User: Which surface of the bacterial BdrN protein does this 63-residue minibinder cover?

Target: MVWLNSNSAGKQNYLELRLNAPKGERILLDFNPLKTSDVPNWEAKWKDWHCYNNPLRIYLQDYEILLPYFKKIYPLVDASDGTLRQELDFCFDNWIEKNDWLKIIDEIENNLEHNLEHVSDSERKFLSDFIKWLKEALKYTTITVVEGNL

Starting binder: MLLKILIILYFIIKKYNNIKIFKAIRKILKFIYKKNGKSLTDEEFKMKAKVRKELKEKLYSFK

Predicted starting complex, target first:
């Protein structure tokens, strides 16, 4: 089941995608698909982006691998409140729309296909696994909320 | 001490149901966390997680 029942919101089975982060690292991002894409974003409730069965968890140091690709979509207008954001904010919920996610996927695929500069085999696998998860999520949502815990 | 500040904020969030207070606390937490996030003790980090969760639930209840 892709979506948990609304009474089970927040009881998700997080998938960890981990490469370089030390075992003691506590700072992370949770990637949570939004269920109610037909509802205006400002009307979404906490449970509406806490019921995807397998959200993705990425720790602080491993976001550094994603950073060049996230830079390509910023500055952007946050889909939840219309605020202009200069970068992904680990202290905040970052509402990112499908078109921006598709750009990230395109940039990652281009680098993987062309083996651009000094990407190790393990980093290639990390990036491949990230876009595999993201493509699956995008079958079910037009927004994925990146929830920082800093 | 940061732990005491976090505990106080937690109780303020639990006691009041006021969106202006919650938005002010969010600004305070964002500033504190940006300056101190990597240096938190385990107890501070656990309390921060409680404060953050409660604050977000309250803020989203007003949407």
């Amino acid at each position: 089941m892709v979506w948990l029942n609304s009474n089970s919101a927040g009881k998700q089975n997080y998938l960890e995608l981990r490469l370089n982060a030390p075992k003691g690292e506590r700072i992370l991002l949770d990637f949570n698909p939004l269920k109610t894409s037909d509802v205006p974003n400002w009307e979404a409730k906490w449970k509406d982006w806490h019921c995807y069965n397998n959200p993705l968890r990425i720790y602080l140091q491993d976001y550094e691998i994603l950073l060049p690709y996230f830079k390509k979509i910023y500055p952007l207008v946050d889909a939840s409140d219309g605020t202009l954001r200069q970068e992904l904010d680990f202290c905040f919920d970052n509402w990112i729309e499908k078109n921006d996610w598709l750009k990230i996927i395109d940039e990652i695929e281009n680098n993987l296909e062309h083996n651009l500069e000094h990407v190790s085999d393990s980093e290639r696998k990390f990036l491949s696994d990230f876009i595999k998860w993201l493509k699956e999520a995008l079958k079910y949502t037009t927004i994925t909320v990146v929830e920082g815990n800093l | 001490m940061l732990l005491k500040i976090l505990i106080i904020l937690y109780f303020i969030i639990k006691k009041y149901n006021n969106i202006k207070i919650f938005k002010a606390i969010r600004k305070i937490l964002k500033f504190i966390y940006k300056k101190n996030g990597k240096s938190l003790t385990d107890e501070e980090f656990k309390m921060k997680a409680k404060v953050r969760k409660e604050l977000k639930e309250k803020l989203y209840s007003f949407k």

Model: It covers a patch made largely of loops, where the target's Cys91, Phe92 and Leu150 offer nonpolar surface, Asp89, Asp93 and Glu147 carry negative charge, and Arg26 carries positive charge. The binder meets it mainly with its second and third helices and their connecting loop. Every structure and effect on binding here is inferred by computation, not observed.

User: The first candidate has R52S and K63Q. Binder Arg52, in helix 3, hydrogen-bonds to the target's Gly148 backbone, and terminal Lys63 rests on target Trp42. What happens?

Model: Computed binding goes down, and no reliable pose emerges. Serine may be too short to reach that backbone, though either replacement could be responsible.

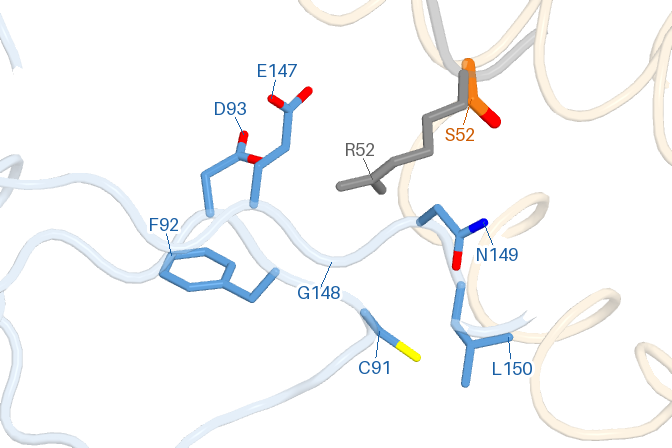
R52S near target Gly148 and Asn149, with the old side chain gray, the new one orange and target residues blue. Throughout, dashed lines are the polar contacts of just the one model drawn; the text goes by what most predictions agree on, which may be fewer bonds.

User: What about K34W, K38Y, F45E and K56H? Binder Lys34 and Lys38 make little contact, Phe45 lies against target Arg26, and Lys56 pairs with target Asp93 and Glu147.

Model: The set is predicted to be damaging. Its placement is uncertain, but losing an aromatic contact and a charge facing acids could both matter.

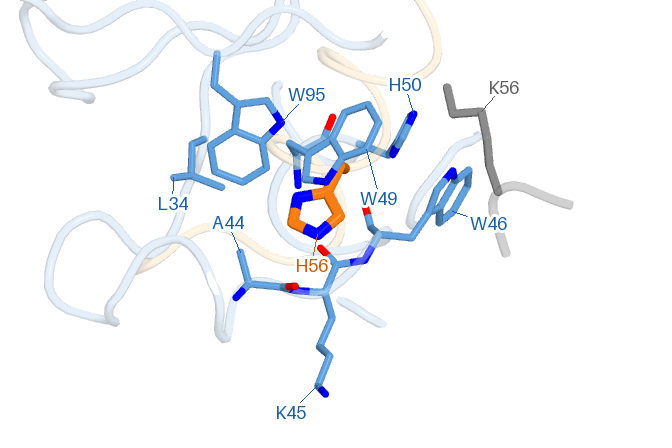
K56H laid onto the earlier pose, near target Trp46, Trp49 and Trp95.

User: And K48M? In helix 3, Lys48 hydrogen-bonds to the target's Asn149 backbone and touches its Leu150.

Model: It is predicted to be tolerated, and the starting design remains the running best. Methionine only grazes target Cys91, but gains elsewhere, including a salt bridge from binder Arg26 to target Asp89, may compensate.

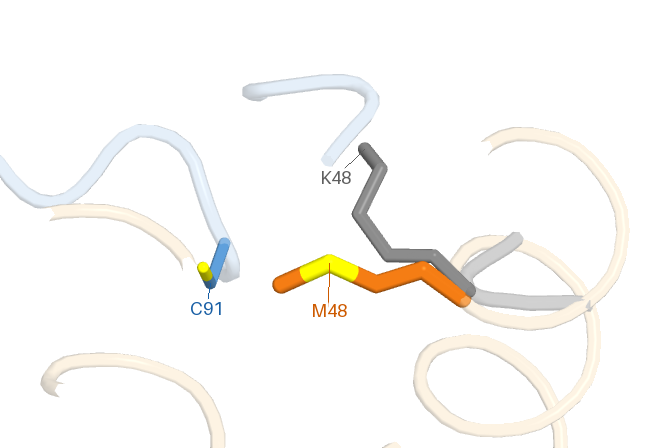
K48M near target Cys91, with the old binder laid onto the new pose.

User: Next come Y33M, T41D, R52W and K56Y. Binder Tyr33 covers target Cys91 and Leu150, Thr41 brushes target Arg26, and Arg52 and Lys56 make the polar contacts already described.

Model: This candidate is inferior by the score and has no dependable pose. Removing two positive charges beside an acidic patch is a plausible cause.

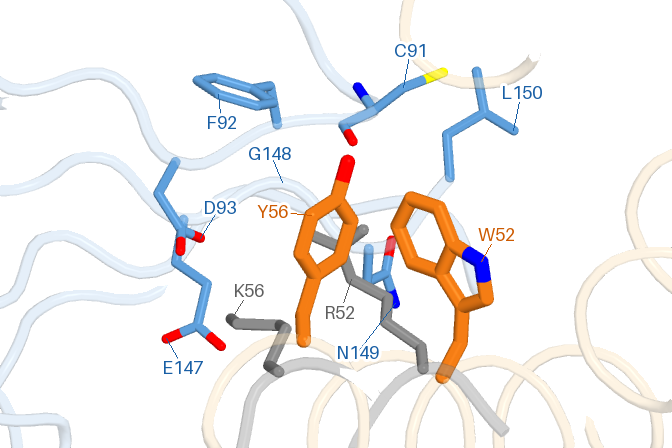
R52W and K56Y laid onto the earlier pose, near target Asp93, Glu147 and Gly148.

User: How does K48Y fare, replacing the lysine beside target Asn149 and Leu150?

Model: It is predicted to destabilize the complex, leaving the binder's position unresolved. Since flexible methionine is tolerated, the rigid ring is a likelier problem than the lost charge.

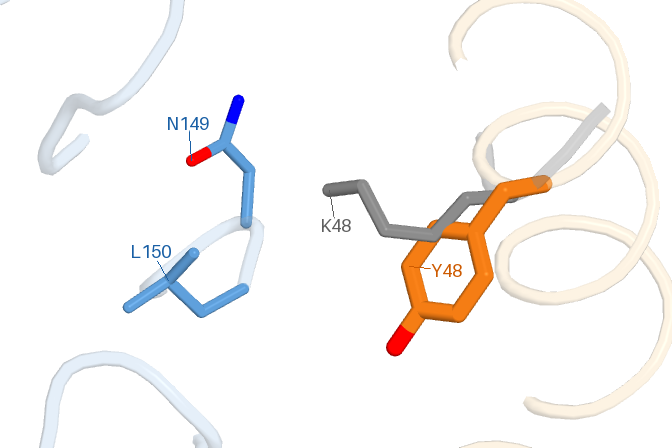
K48Y beside target Asn149 and Leu150.

User: Consider R26Q, K48D, R52D and K63I. The binder's own Arg26, in helix 2, leans on target Phe92; the others touch target Leu150, Asn149 and Trp42, respectively.

Model: Together they are predicted to diminish binding. No convincing arrangement appears, perhaps because the new aspartates face an already acidic surface.

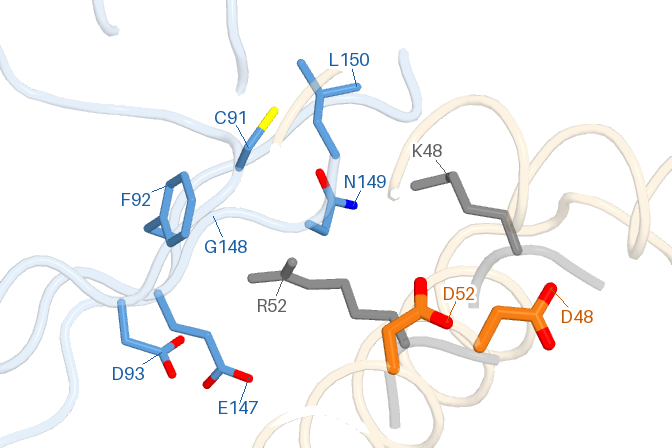
R52D and K48D near target Gly148, Asn149 and Leu150.

User: What does L40F do? Leu40, in the binder's connecting loop, makes a backbone hydrogen bond with target Arg26.

Model: Computed binding goes up, making this the running best. Phenylalanine keeps that bond, and binder Arg26 gains a salt bridge to target Asp81. The larger hydrophobic side chain may settle the loop, though its own contacts don't explain the gain.

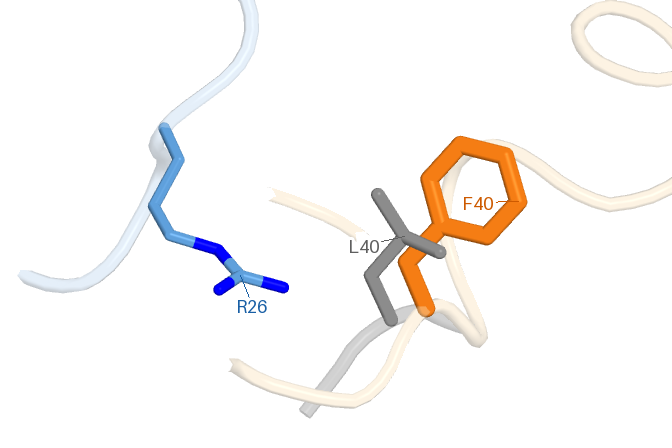
L40F beside target Arg26.

User: With Phe40 carried forward, what about K56R? Lys56 now lies against target Phe92 and pairs with target Asp93.

Model: The replacement is predicted to be damaging. Arginine reaches target Trp49, Asp93 and Glu147, but the distant bridge to target Asp81 disappears. Its bulkier charged group may shift the binder, so keeping the charge seems insufficient.

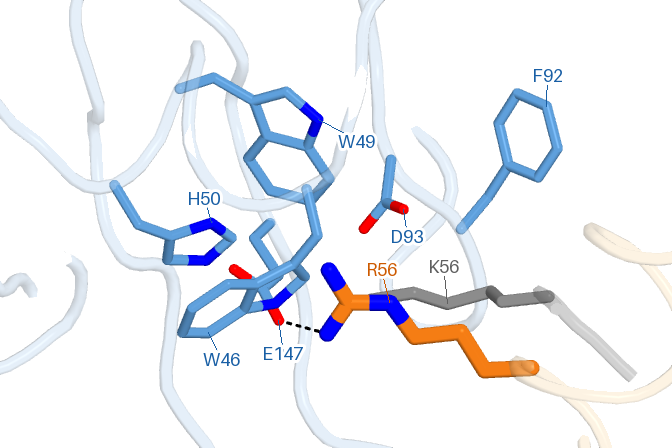
K56R among target Trp49, Phe92, Asp93 and Glu147.

User: And R26Y with K56L? Both old residues touch target Phe92, and they pair with target Asp81 and Asp93, respectively.

Model: Computed binding falls sharply, with no trustworthy pose. Neither new side chain can form a salt bridge, which probably contributes.

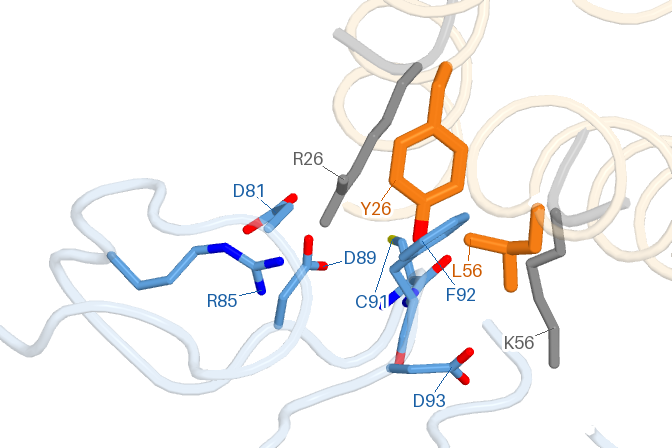
R26Y and K56L laid onto the earlier pose, near target Asp81, Phe92 and Asp93.

User: Suppose R26K comes with K48F. Binder Arg26 contacts target Asp81 and Phe92, while Lys48 rests on target Leu150.

Model: The pair is inferior by the score and cannot be placed reliably. The earlier tyrosine result casts suspicion on the ring at 48, without isolating it.

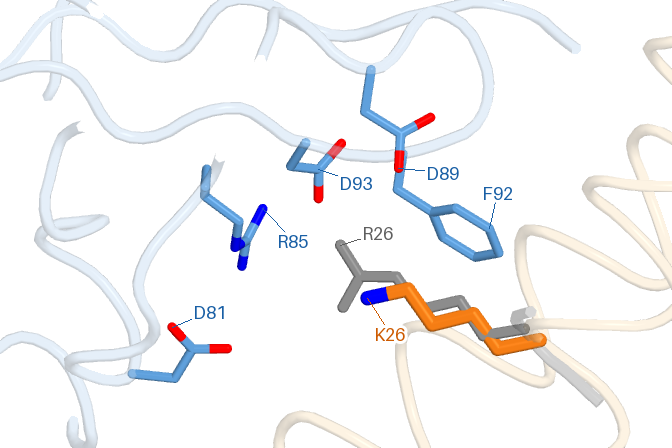
R26K near target Asp81, Arg85 and Phe92.

User: What of L29V and R52K? Leu29, in helix 2, has no lasting contact, and Arg52 hydrogen-bonds to the backbone of target Asn149 and Leu150.

Model: They are predicted to be advantageous, and both enter the running best. Val29 touches target Phe92, while Lys52 bonds to the backbone of target Cys91, Gly148 and Leu150. Lysine's compact ammonium group may fit among those carbonyls better than arginine's broad tip, although neither replacement is tested alone.

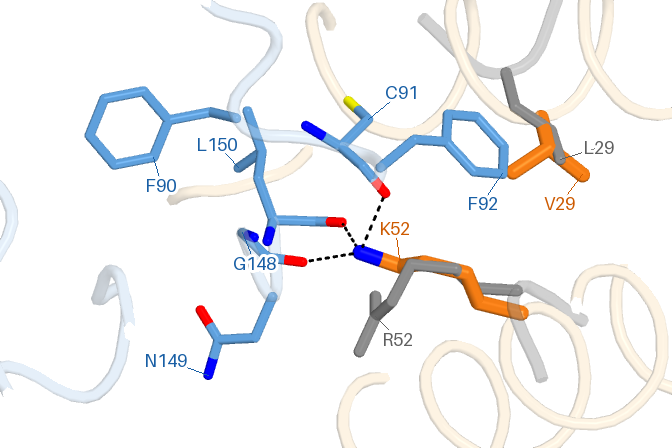
R52K and L29V near target Cys91, Phe92, Gly148 and Leu150.

User: How about F40H, at the loop residue whose backbone bonds to target Arg26?

Model: It is predicted to destabilize the complex greatly. That bond survives, but binder Lys52 loses its bond to target Gly148 and its packing against target Cys91. A more polar ring may support the loop poorly, disturbing helix 3.

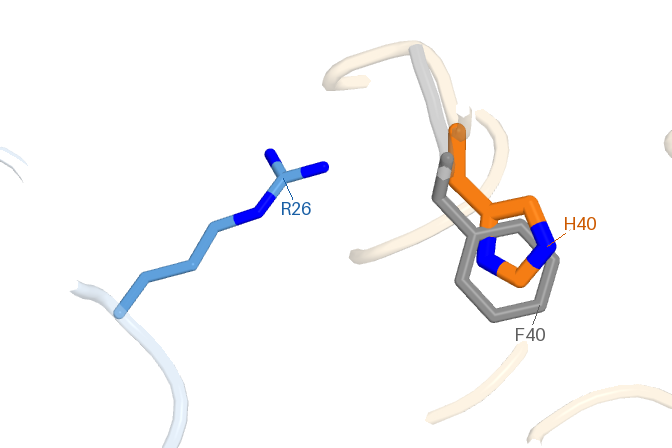
F40H beside target Arg26.

User: Then F45W and L55F? These helix 3 residues sit against target Arg26 and Phe92, respectively.

Model: Computed binding goes down. Trp45 additionally reaches target Ile27 and Asn149, and Phe55 still meets target Phe92, but binder Lys52 and Lys56 lose contact with that ring. The added bulk may displace them.

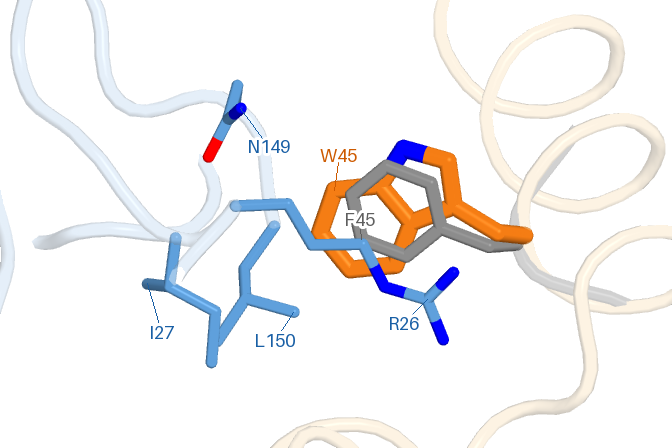
F45W near target Arg26, Ile27 and Asn149.

User: And F45Y alone, at that same contact with target Arg26?

Model: It is predicted to be severely damaging, and no credible pose remains. Tyrosine adds only a hydroxyl, which suggests the site lacks room or a bonding partner for it.

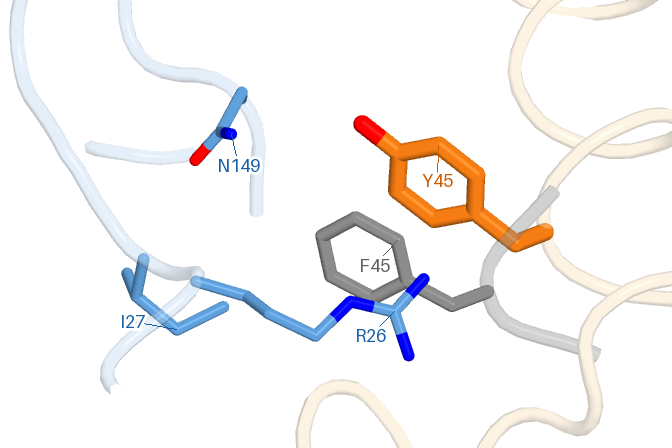
F45Y near target Arg26, Ile27 and Asn149.

User: Take F40Q, D42Q, E57V and K63D. Binder Phe40 and Asp42 engage target Arg26, Glu57 has no regular partner, and Lys63 now bonds to the target's Ser80 backbone.

Model: This candidate is far inferior by the score, with its placement unclear. Losing both the loop's ring and Asp42's salt bridge could loosen the hold on target Arg26.

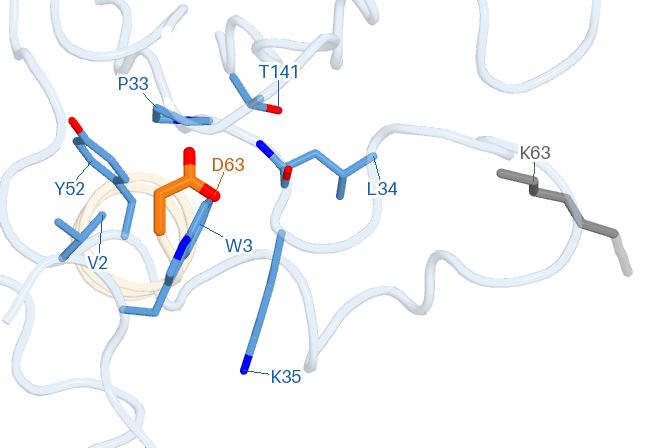
K63D laid onto the earlier pose, with target Pro33, Leu34 and Lys35.

User: What about R26K, V29L, Y33F and K63L? Binder Arg26 and Val29 touch target Phe92, Tyr33 touches target Leu150, and Lys63 bonds to target Ser80.

Model: They are predicted to boost binding greatly, and all four join the running best. Lys26 and Leu29 stay on target Phe92, Phe33 covers target Cys91 and Leu150, and Leu63 lies against target Ser80 and Asp81. Better nonpolar packing may explain it, but the credit belongs to the set. R26K also appears in an earlier losing pair, so a combination says little about each member.

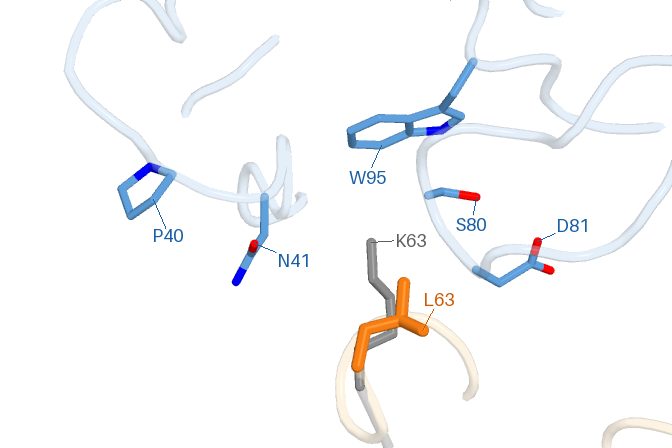
K63L near target Ser80 and Asp81.

User: Next are F22Y and K48F. Binder Phe22 has no stable contact, while Lys48 meets target Asn149 and Leu150.

Model: Computed binding drops steeply. Tyr22 remains unengaged, and Phe48 touches target Cys91 and Leu150 but gives up the hydrogen bond to target Asn149. Packing elsewhere is both gained and lost, so a ring at 48 may again misalign the binder, though Tyr22 could contribute.

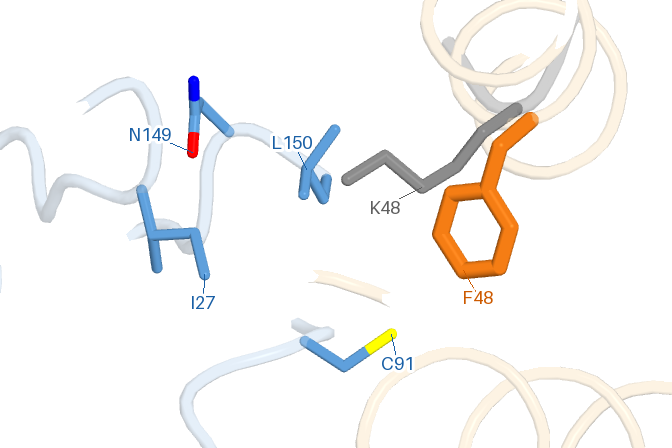
K48F near target Cys91, Asn149 and Leu150.

User: And K30D, K38R, K52E and Y60F? Binder Lys30 pairs with target Asp89, Lys38 touches target Leu60, and Lys52 bonds to the target backbone. Binder Tyr60 nestles among target Trp46, Trp49 and Trp95, hydrogen-bonding to the target's Asp93 and Trp95.

Model: The combination is predicted to diminish binding markedly and yields no settled pose. Reversing charges that face an acid and backbone carbonyls is a likely cause, as is removing tyrosine's hydroxyl.

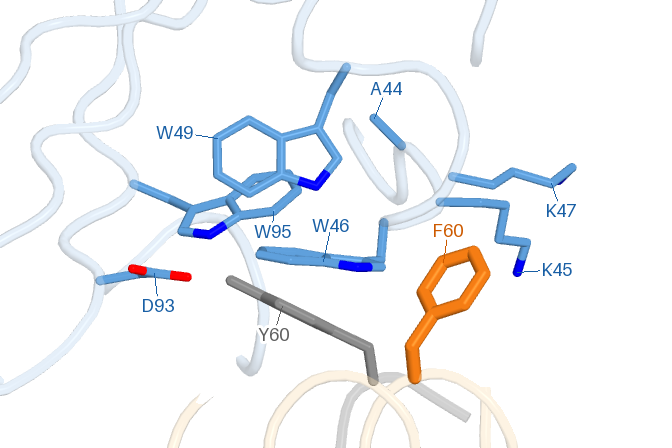
Y60F laid onto the earlier pose, near target Trp46, Trp49, Asp93 and Trp95.

User: What do M47L and E57K do? In helix 3, Met47 has no persistent contact, and Glu57 now touches target Trp46.

Model: They are predicted to be tolerated, leaving the running best unchanged. Neither new residue keeps a target contact, suggesting both positions are peripheral.

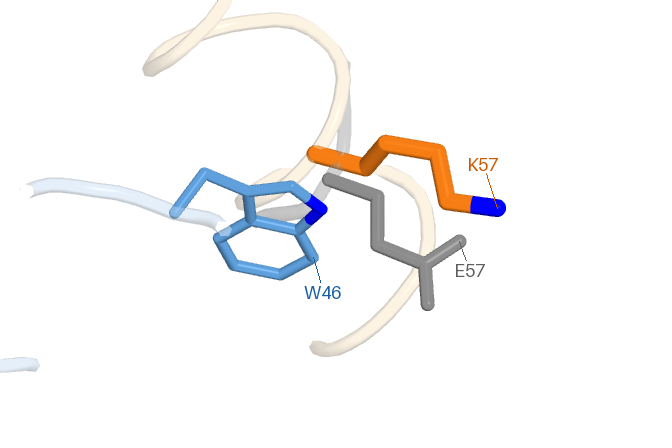
E57K near target Trp46.

User: Which design comes out best overall?

Model: The one carrying R26K, Y33F, L40F, R52K and K63L, with position 29 back to leucine. It is far superior to the start by the score, and its interface is predicted with confidence.

Final binder: MLLKILIILYFIIKKYNNIKIFKAIKKILKFIFKKNGKSFTDEEFKMKAKVKKELKEKLYSFL

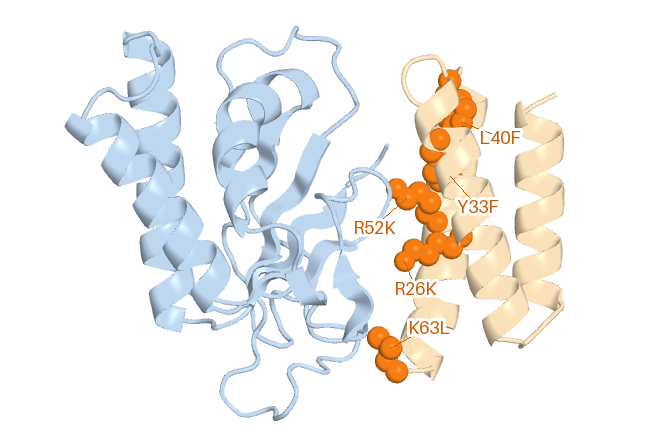
The final complex, with the target pale blue, the binder pale orange and side chains that differ from the start as orange spheres.

User: So what does this target want from a binder?

Model: The predictions favor nonpolar cover for target Cys91, Phe92 and Leu150, supplied by binder Leu29, Phe33 and Leu55. Around it they favor lysines: at 30 for target Asp89, at 52 for the backbone carbonyls, and at 56 for target Asp93 and Glu147. Binder Phe40, Asp42 and Phe45 hold target Arg26, while Tyr60 meets the target's tryptophans and Leu63 its Ser80 loop. Several of these preferences rest on contacts and combined replacements; the clearest single-replacement evidence is for Phe40, Phe45 and Lys56.

The predictions argue against aromatic rings at binder position 48, polar side chains at 40, anything larger than phenylalanine at 45, arginine at 56 and, less certainly, acids at 30, 48 or 52. They favor fit over added bulk, since a side chain can gain contacts while computed binding goes down.